Changing a nanobody against a Rhizophagus SAM domain-containing protein

A lone arginine sits on a helix at the binding site of this target, a SAM domain-containing protein from Rhizophagus. The binder is a 119-residue nanobody. All structures and binding effects here are computed predictions, not measurements.

Target: MSSSASTSTDPLFEEVKGYSTEQLITYLQTKIFNFKENDFTILRNQRINGQAIVTMTQKEFSNPPFNFIYELARNLSNLIARLNNQNTSYKCLD

Starting nanobody: QVQLQESGGGLVQSGGSLRLSCAASRNISRFFAMGWYRQAPGNQRELVASILDDGFTLYVDSVKGRFTISRDIAENTVYLQMNSLNPEDTAVYYCKGEEEDGGTYYYYWGKGTQVTVSS

Predicted starting complex, target first:
Amino acid sequence: MSSSASTSTDPLFEEVKGYSTEQLITYLQTKIFNFKENDFTILRNQRINGQAIVTMTQKEFSNPPFNFIYELARNLSNLIARLNNQNTSYKCLD
Amino acid sequence: QVQLQESGGGLVQSGGSLRLSCAASRNISRFFAMGWYRQAPGNQRELVASILDDGFTLYVDSVKGRFTISRDIAENTVYLQMNSLNPEDTAVYYCKGEEEDGGTYYYYWGKGTQVTVSS
């Protein structure tokens, strides 16, 4: 269902989970400002998409093949946690 | 070599609108992504809006609902419609094009256009 809603809401967990690698990279840039171009190259080379990233941990981001610096790995982990919390909150309200 | 040229910047009163244009020297259909970035004095350049070759768009939270990115492949141009401007939108706005060739990623930047929003 296409939506023309102009409200400024963050994408839902299920929307992010469906992102291609390039859609994911675009999304991450709106949330985490300390990404570098090389970090995106790593995500592309490992073919990380939305489905993959929502299951990843800070430890994974800090280790090969990603080797992201601590701040970036923490920011990603926090973002992923917020996305998963959002999904849980909606289920409780139903 | 790809050249990007921004235009449409200027001085506008708070609450006003501007439309930025970014003309490319080559067919923009070769870019998997194009975007608008901005840099205010003393700050790092930050993403404002992005559009992918499949039409997917995203915006930073501070501009959602006010700014619209679009492109016209026939005119080789990407646009940023900026509505409800406020002084915090004051910055140099840069166009970026992203291309992949043979597994290598290339990024092209315009020279920027100044946007100044007065109260």

Numbering is sequential along each chain, without an antibody scheme. The nanobody's CDR2 lies along the target helix bearing E22, Q23 and T26, CDR3 meets E37 and R44, and the framework reaches D10 and K31. Each step modifies the parent sequence, meaning the best design so far.

Step 1. The change is Y to D at position 105 in CDR3, where tyrosine packs against target R44. Judged against the parent sequence, it confers diminished predicted binding, and no reliable pose emerges. Aspartate could pair with arginine, but probably cannot replace the ring's broad surface.

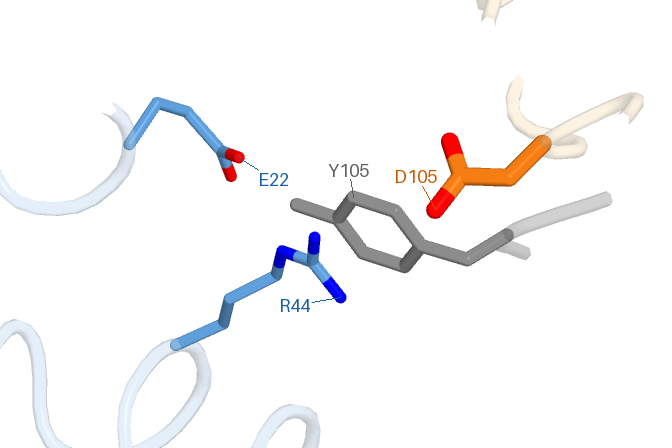
Y to D at position 105 near target E22 and R44, with the old side chain gray, the new one orange and target residues blue. Only one of the repeated predictions is pictured each time, with dashes for its possible hydrogen bonds; a bond that most other predictions lack is treated as absent in the text.

Step 2. Next is L to I at position 52 in CDR2, which rests on target E22 and Q23. Binding is predicted to deteriorate, and the docking becomes uncertain. Isoleucine is equally large but branches nearer the backbone, so shape seems to matter.

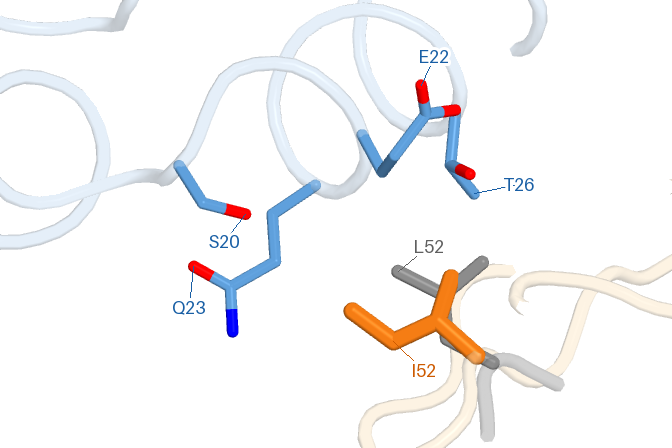
L to I at position 52, with target E22, Q23 and T26.

Step 3. L to A at position 58 shortens a CDR2 side chain lying against target T26 and Y27. In predicted binding, the variant far outperforms the parent sequence and replaces it. Alanine still touches T26, while binder L52 gains T26 and L47 gains T30. Some contacts go, including binder Y37's hydrogen bond to Q29 and K96's salt bridge to E37. Leucine was probably crowding the helix.

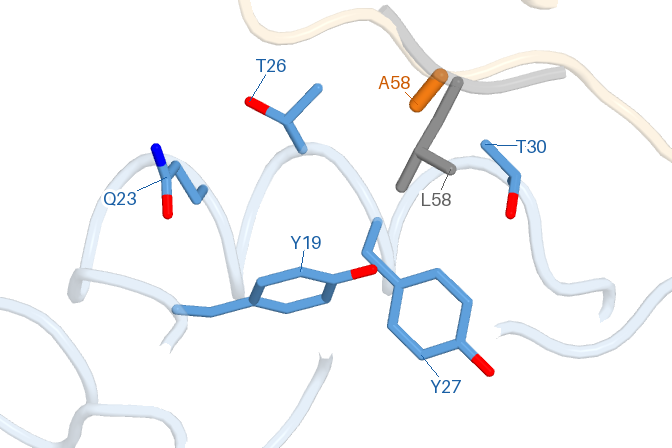
L to A at position 58, with target T26, Y27 and T30.

Step 4. A to Q at position 58, which touches target T26, comes with Y to W at position 107, which hydrogen-bonds to target E37. The modelled complex is far less stable, with no dependable pose. Glutamine adds bulk and tryptophan removes a hydroxyl; either could be responsible.

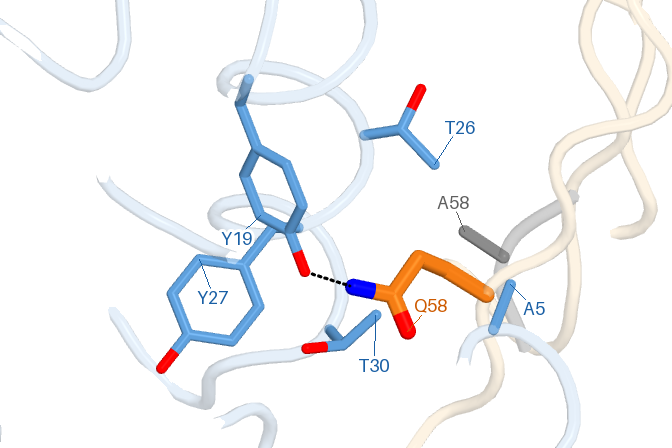
A to Q at position 58, with target T26, Y27 and T30.

Step 5. S to G at position 50 removes a CDR2 side chain that only grazes target T26. Predicted binding is improved, and this becomes the parent sequence. Glycine also just brushes T26, but the Y37 and K96 interactions return and binder E46 meets target F33, while some packing on T26 and T30 is lost. The extra room or flexibility may let the nanobody resettle.

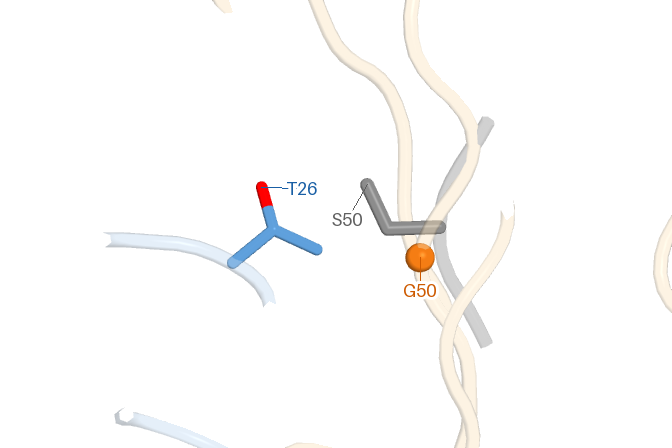
S to G at position 50, with target T26.

Step 6. Y to K at position 107 replaces a CDR3 tyrosine that packs on target E37 and hydrogen-bonds to E37 and R44. This leaves the binder about as sticky in the prediction, so the parent sequence stays. Lysine keeps only the E37 packing, suggesting that those hydrogen bonds are dispensable.

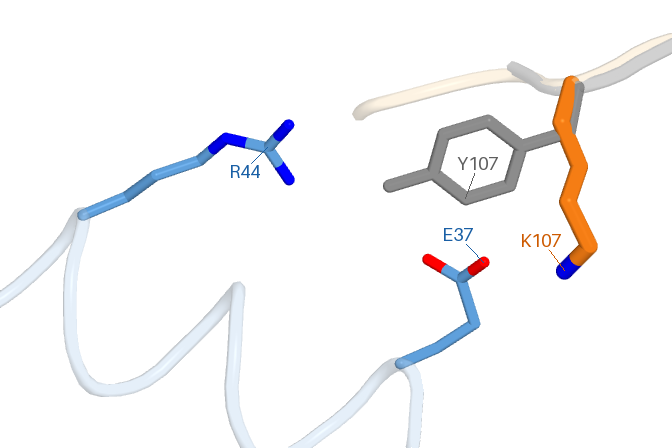
Y to K at position 107, with target E37 and R44.

Step 7. The change is F to K at position 32 in CDR1, which leans on target E22. Against the parent sequence, it makes no real difference to computed binding and is not kept. Lysine packs on E22 without forming a salt bridge. Binder Y105 gains a hydrogen bond to E22, perhaps offset by binder E98 approaching that same negative charge.

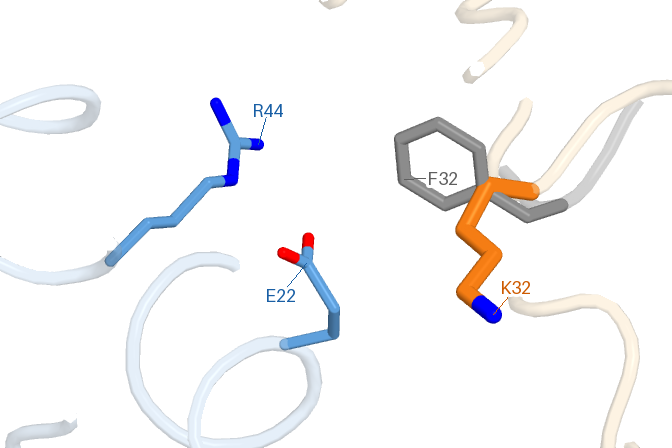
F to K at position 32, with target E22 and R44.

Step 8. A to L at position 58 restores leucine where alanine now skims target T26, Y27 and T30. Binding is predicted to deteriorate sharply, and no convincing pose remains. This mirrors step 3 and supports the idea that space here is tight.

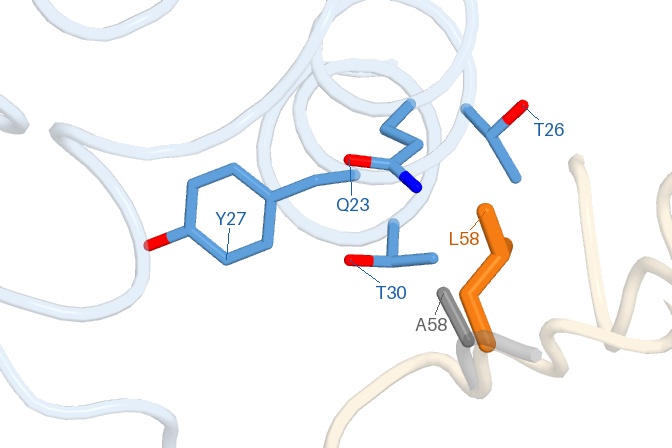
A to L at position 58, laid onto the earlier design's pose, with target T26, Y27 and T30.

Step 9. K to Q at position 96, the salt-bridge partner of target E37, is paired with Y to R at position 105, which lies against R44. The variant's predicted binding falls far below the parent sequence's. Q96 makes no lasting contact, and R105 bridges to E22 but puts positive charge beside R44. Both the lost bridge and the repulsion are plausible causes.

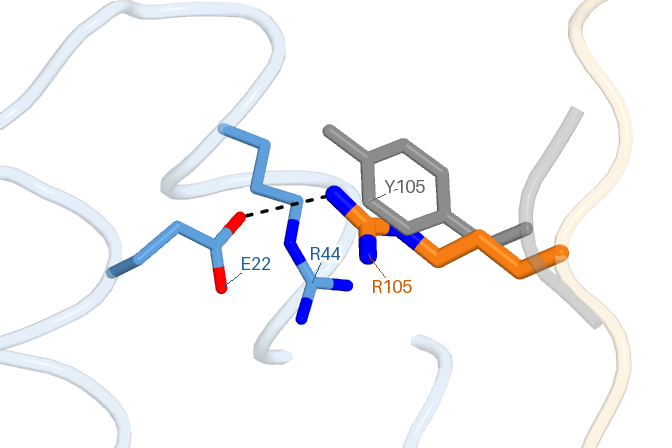
Y to R at position 105, with target E22 and R44.

Step 10. Y to W at position 105 enlarges the ring resting on target R44. The complex is predicted to be less stable. Tryptophan keeps R44 and reaches E22, but binder E98 also ends up near E22. Repulsion or a poorer ring fit may outweigh the added contact.

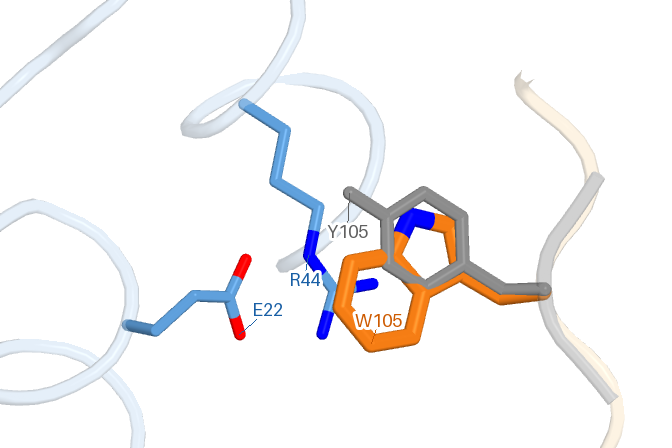
Y to W at position 105, with target E22 and R44.

Step 11. F to M at position 32, against target E22, comes with F to M at position 56 in CDR2, which covers Y19, Q23 and T26. Modelled binding is badly impaired, with no trustworthy pose. Since position 32 tolerated lysine, losing the ring at 56 is the likelier cause, though this step cannot separate them.

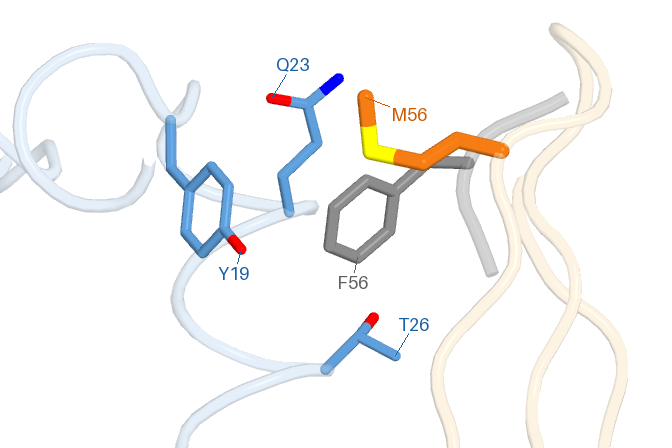
F to M at position 56, laid onto the earlier design's pose, with target Y19, Q23 and T26.

Step 12. L to N at position 52 puts an amide where leucine contacts target E22 and Q23. The prediction is a far less sticky binder with no settled placement. Although those neighbours are polar, leucine probably fits against their carbon stems in a way that neither asparagine nor isoleucine matches.

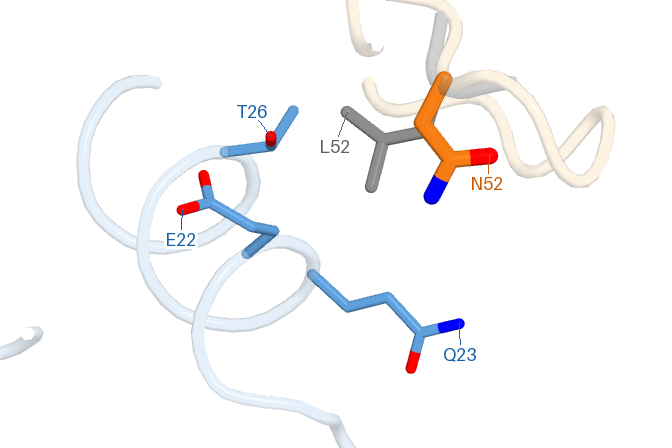
L to N at position 52, laid onto the earlier design's pose, with target E22, Q23 and T26.

Step 13. A to Q at position 58, close to target T26, Y27 and T30, joins Y to L at position 105, against R44. Relative to the parent sequence, the pair greatly diminishes predicted binding and leaves the pose unresolved. Crowding at 58 and loss of the ring at 105 could both contribute.

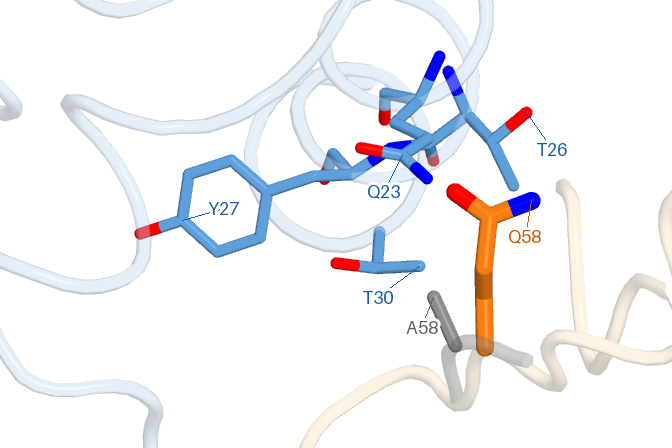
A to Q at position 58, laid onto the earlier design's pose, with target T26, Y27 and T30.

Step 14. The changes are A to S at position 33 in CDR1 and T to I at position 57 in CDR2, neither in steady contact with the target. Binding is predicted to improve, and both enter the parent sequence. The new residues also stay off the target, while binder Y107 loses its hydrogen bond to R44 and E98 nears the like-charged E37. The contacts do not explain the gain, and neither change can be credited alone.

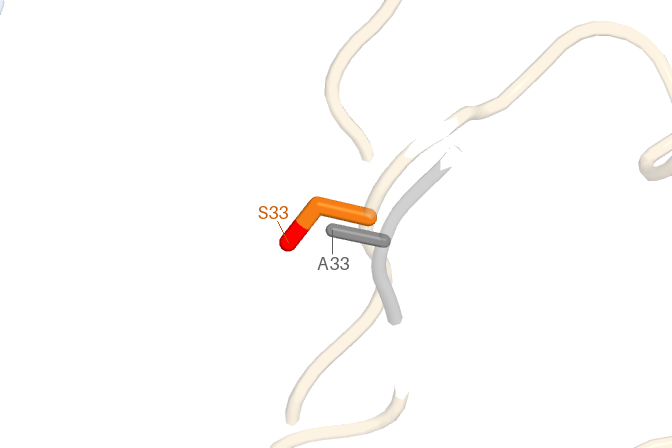
A to S at position 33, with no target residue close enough to draw.

Step 15. G to V at position 50, just brushing target T26, accompanies D to E at position 54, which hydrogen-bonds to Q23. The variant greatly underperforms the parent sequence in computed binding. Valine packs on T26 and glutamate keeps the hydrogen bond, but binder E46 loses target F33. Either larger side chain might push the nanobody out of position.

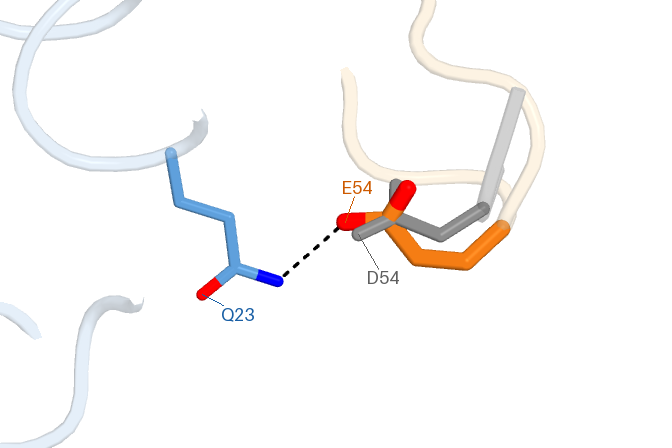
D to E at position 54, with target Q23.

Step 16. F to N at position 56 replaces the ring spanning target Y19, Q23 and T26. The predicted complex is far less stable and has no well-defined pose. A small polar side chain presumably cannot cover this patch.

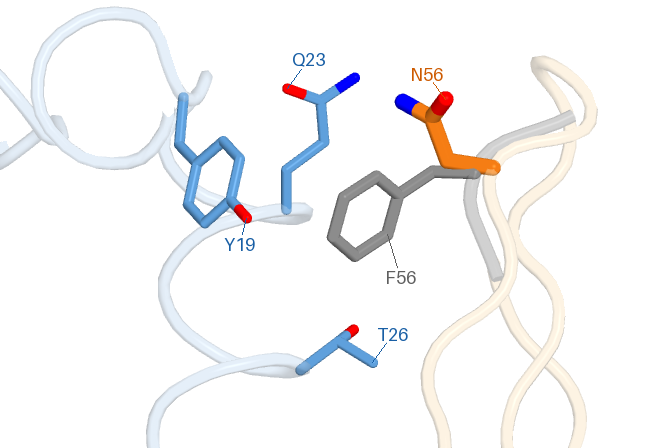
F to N at position 56, laid onto the earlier design's pose, with target Y19, Q23 and T26.

Step 17. L to Y at position 52, on target E22 and Q23, comes with Y to H at position 59, which lightly touches A5 and T30. Predicted binding is severely impaired, and the placement is uncertain. Tyrosine may be too bulky for leucine's spot, but histidine's share is unknown.

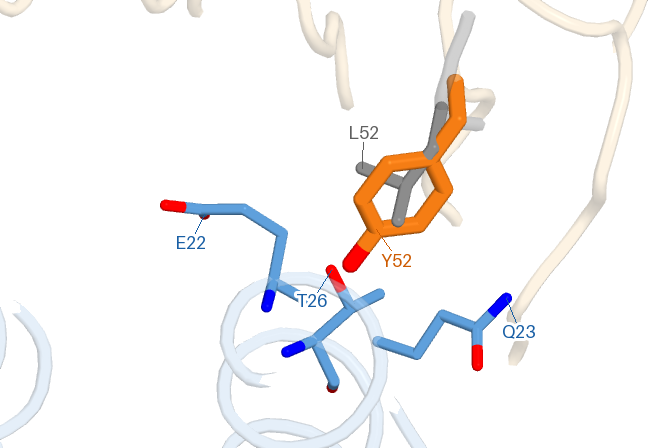
L to Y at position 52, laid onto the earlier design's pose, with target E22, Q23 and T26.

The best design comes from step 14 and carries S33, G50, I57 and A58. It is predicted to bind far better than the start, with a confidently modelled interface.

Final nanobody: QVQLQESGGGLVQSGGSLRLSCAASRNISRFFSMGWYRQAPGNQRELVAGILDDGFIAYVDSVKGRFTISRDIAENTVYLQMNSLNPEDTAVYYCKGEEEDGGTYYYYWGKGTQVTVSS

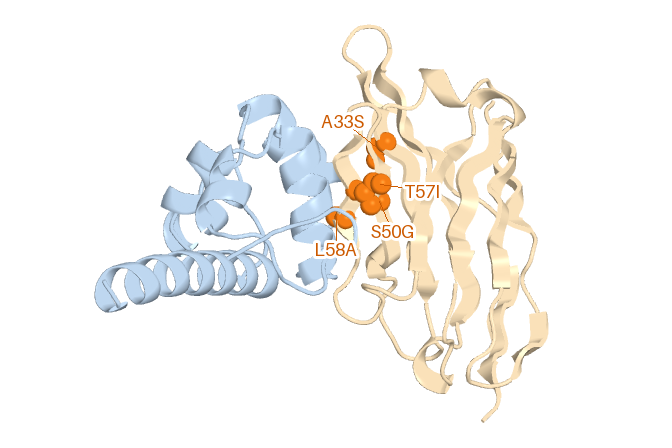
The whole final complex, with the target pale blue, the binder pale orange and side chains that differ from the start as orange spheres.

The predictions favor a close fit along the target helix from E22 to T30. That means small binder residues facing T26, alanine at 58 and glycine at 50, beside leucine at 52 on E22 and Q23 and phenylalanine at 56 across Y19, Q23 and T26. Against target R44, tyrosine at 105 does better than aspartate or tryptophan. Positions 32 and 107 each tolerate lysine, and S33 with I57 helps for unclear reasons.

The final model also holds salt bridges from binder D61, K64, K96 and E98 to target K31, D10, E37 and R44 respectively, hydrogen bonds from binder Y37 to Q29 and D54 to Q23, and framework packing on target F33. None of those binder residues was changed alone, so their individual worth is unknown. The predictions argue against bulk at 58, a different shape or a polar group at 52, and giving up the ring at 56.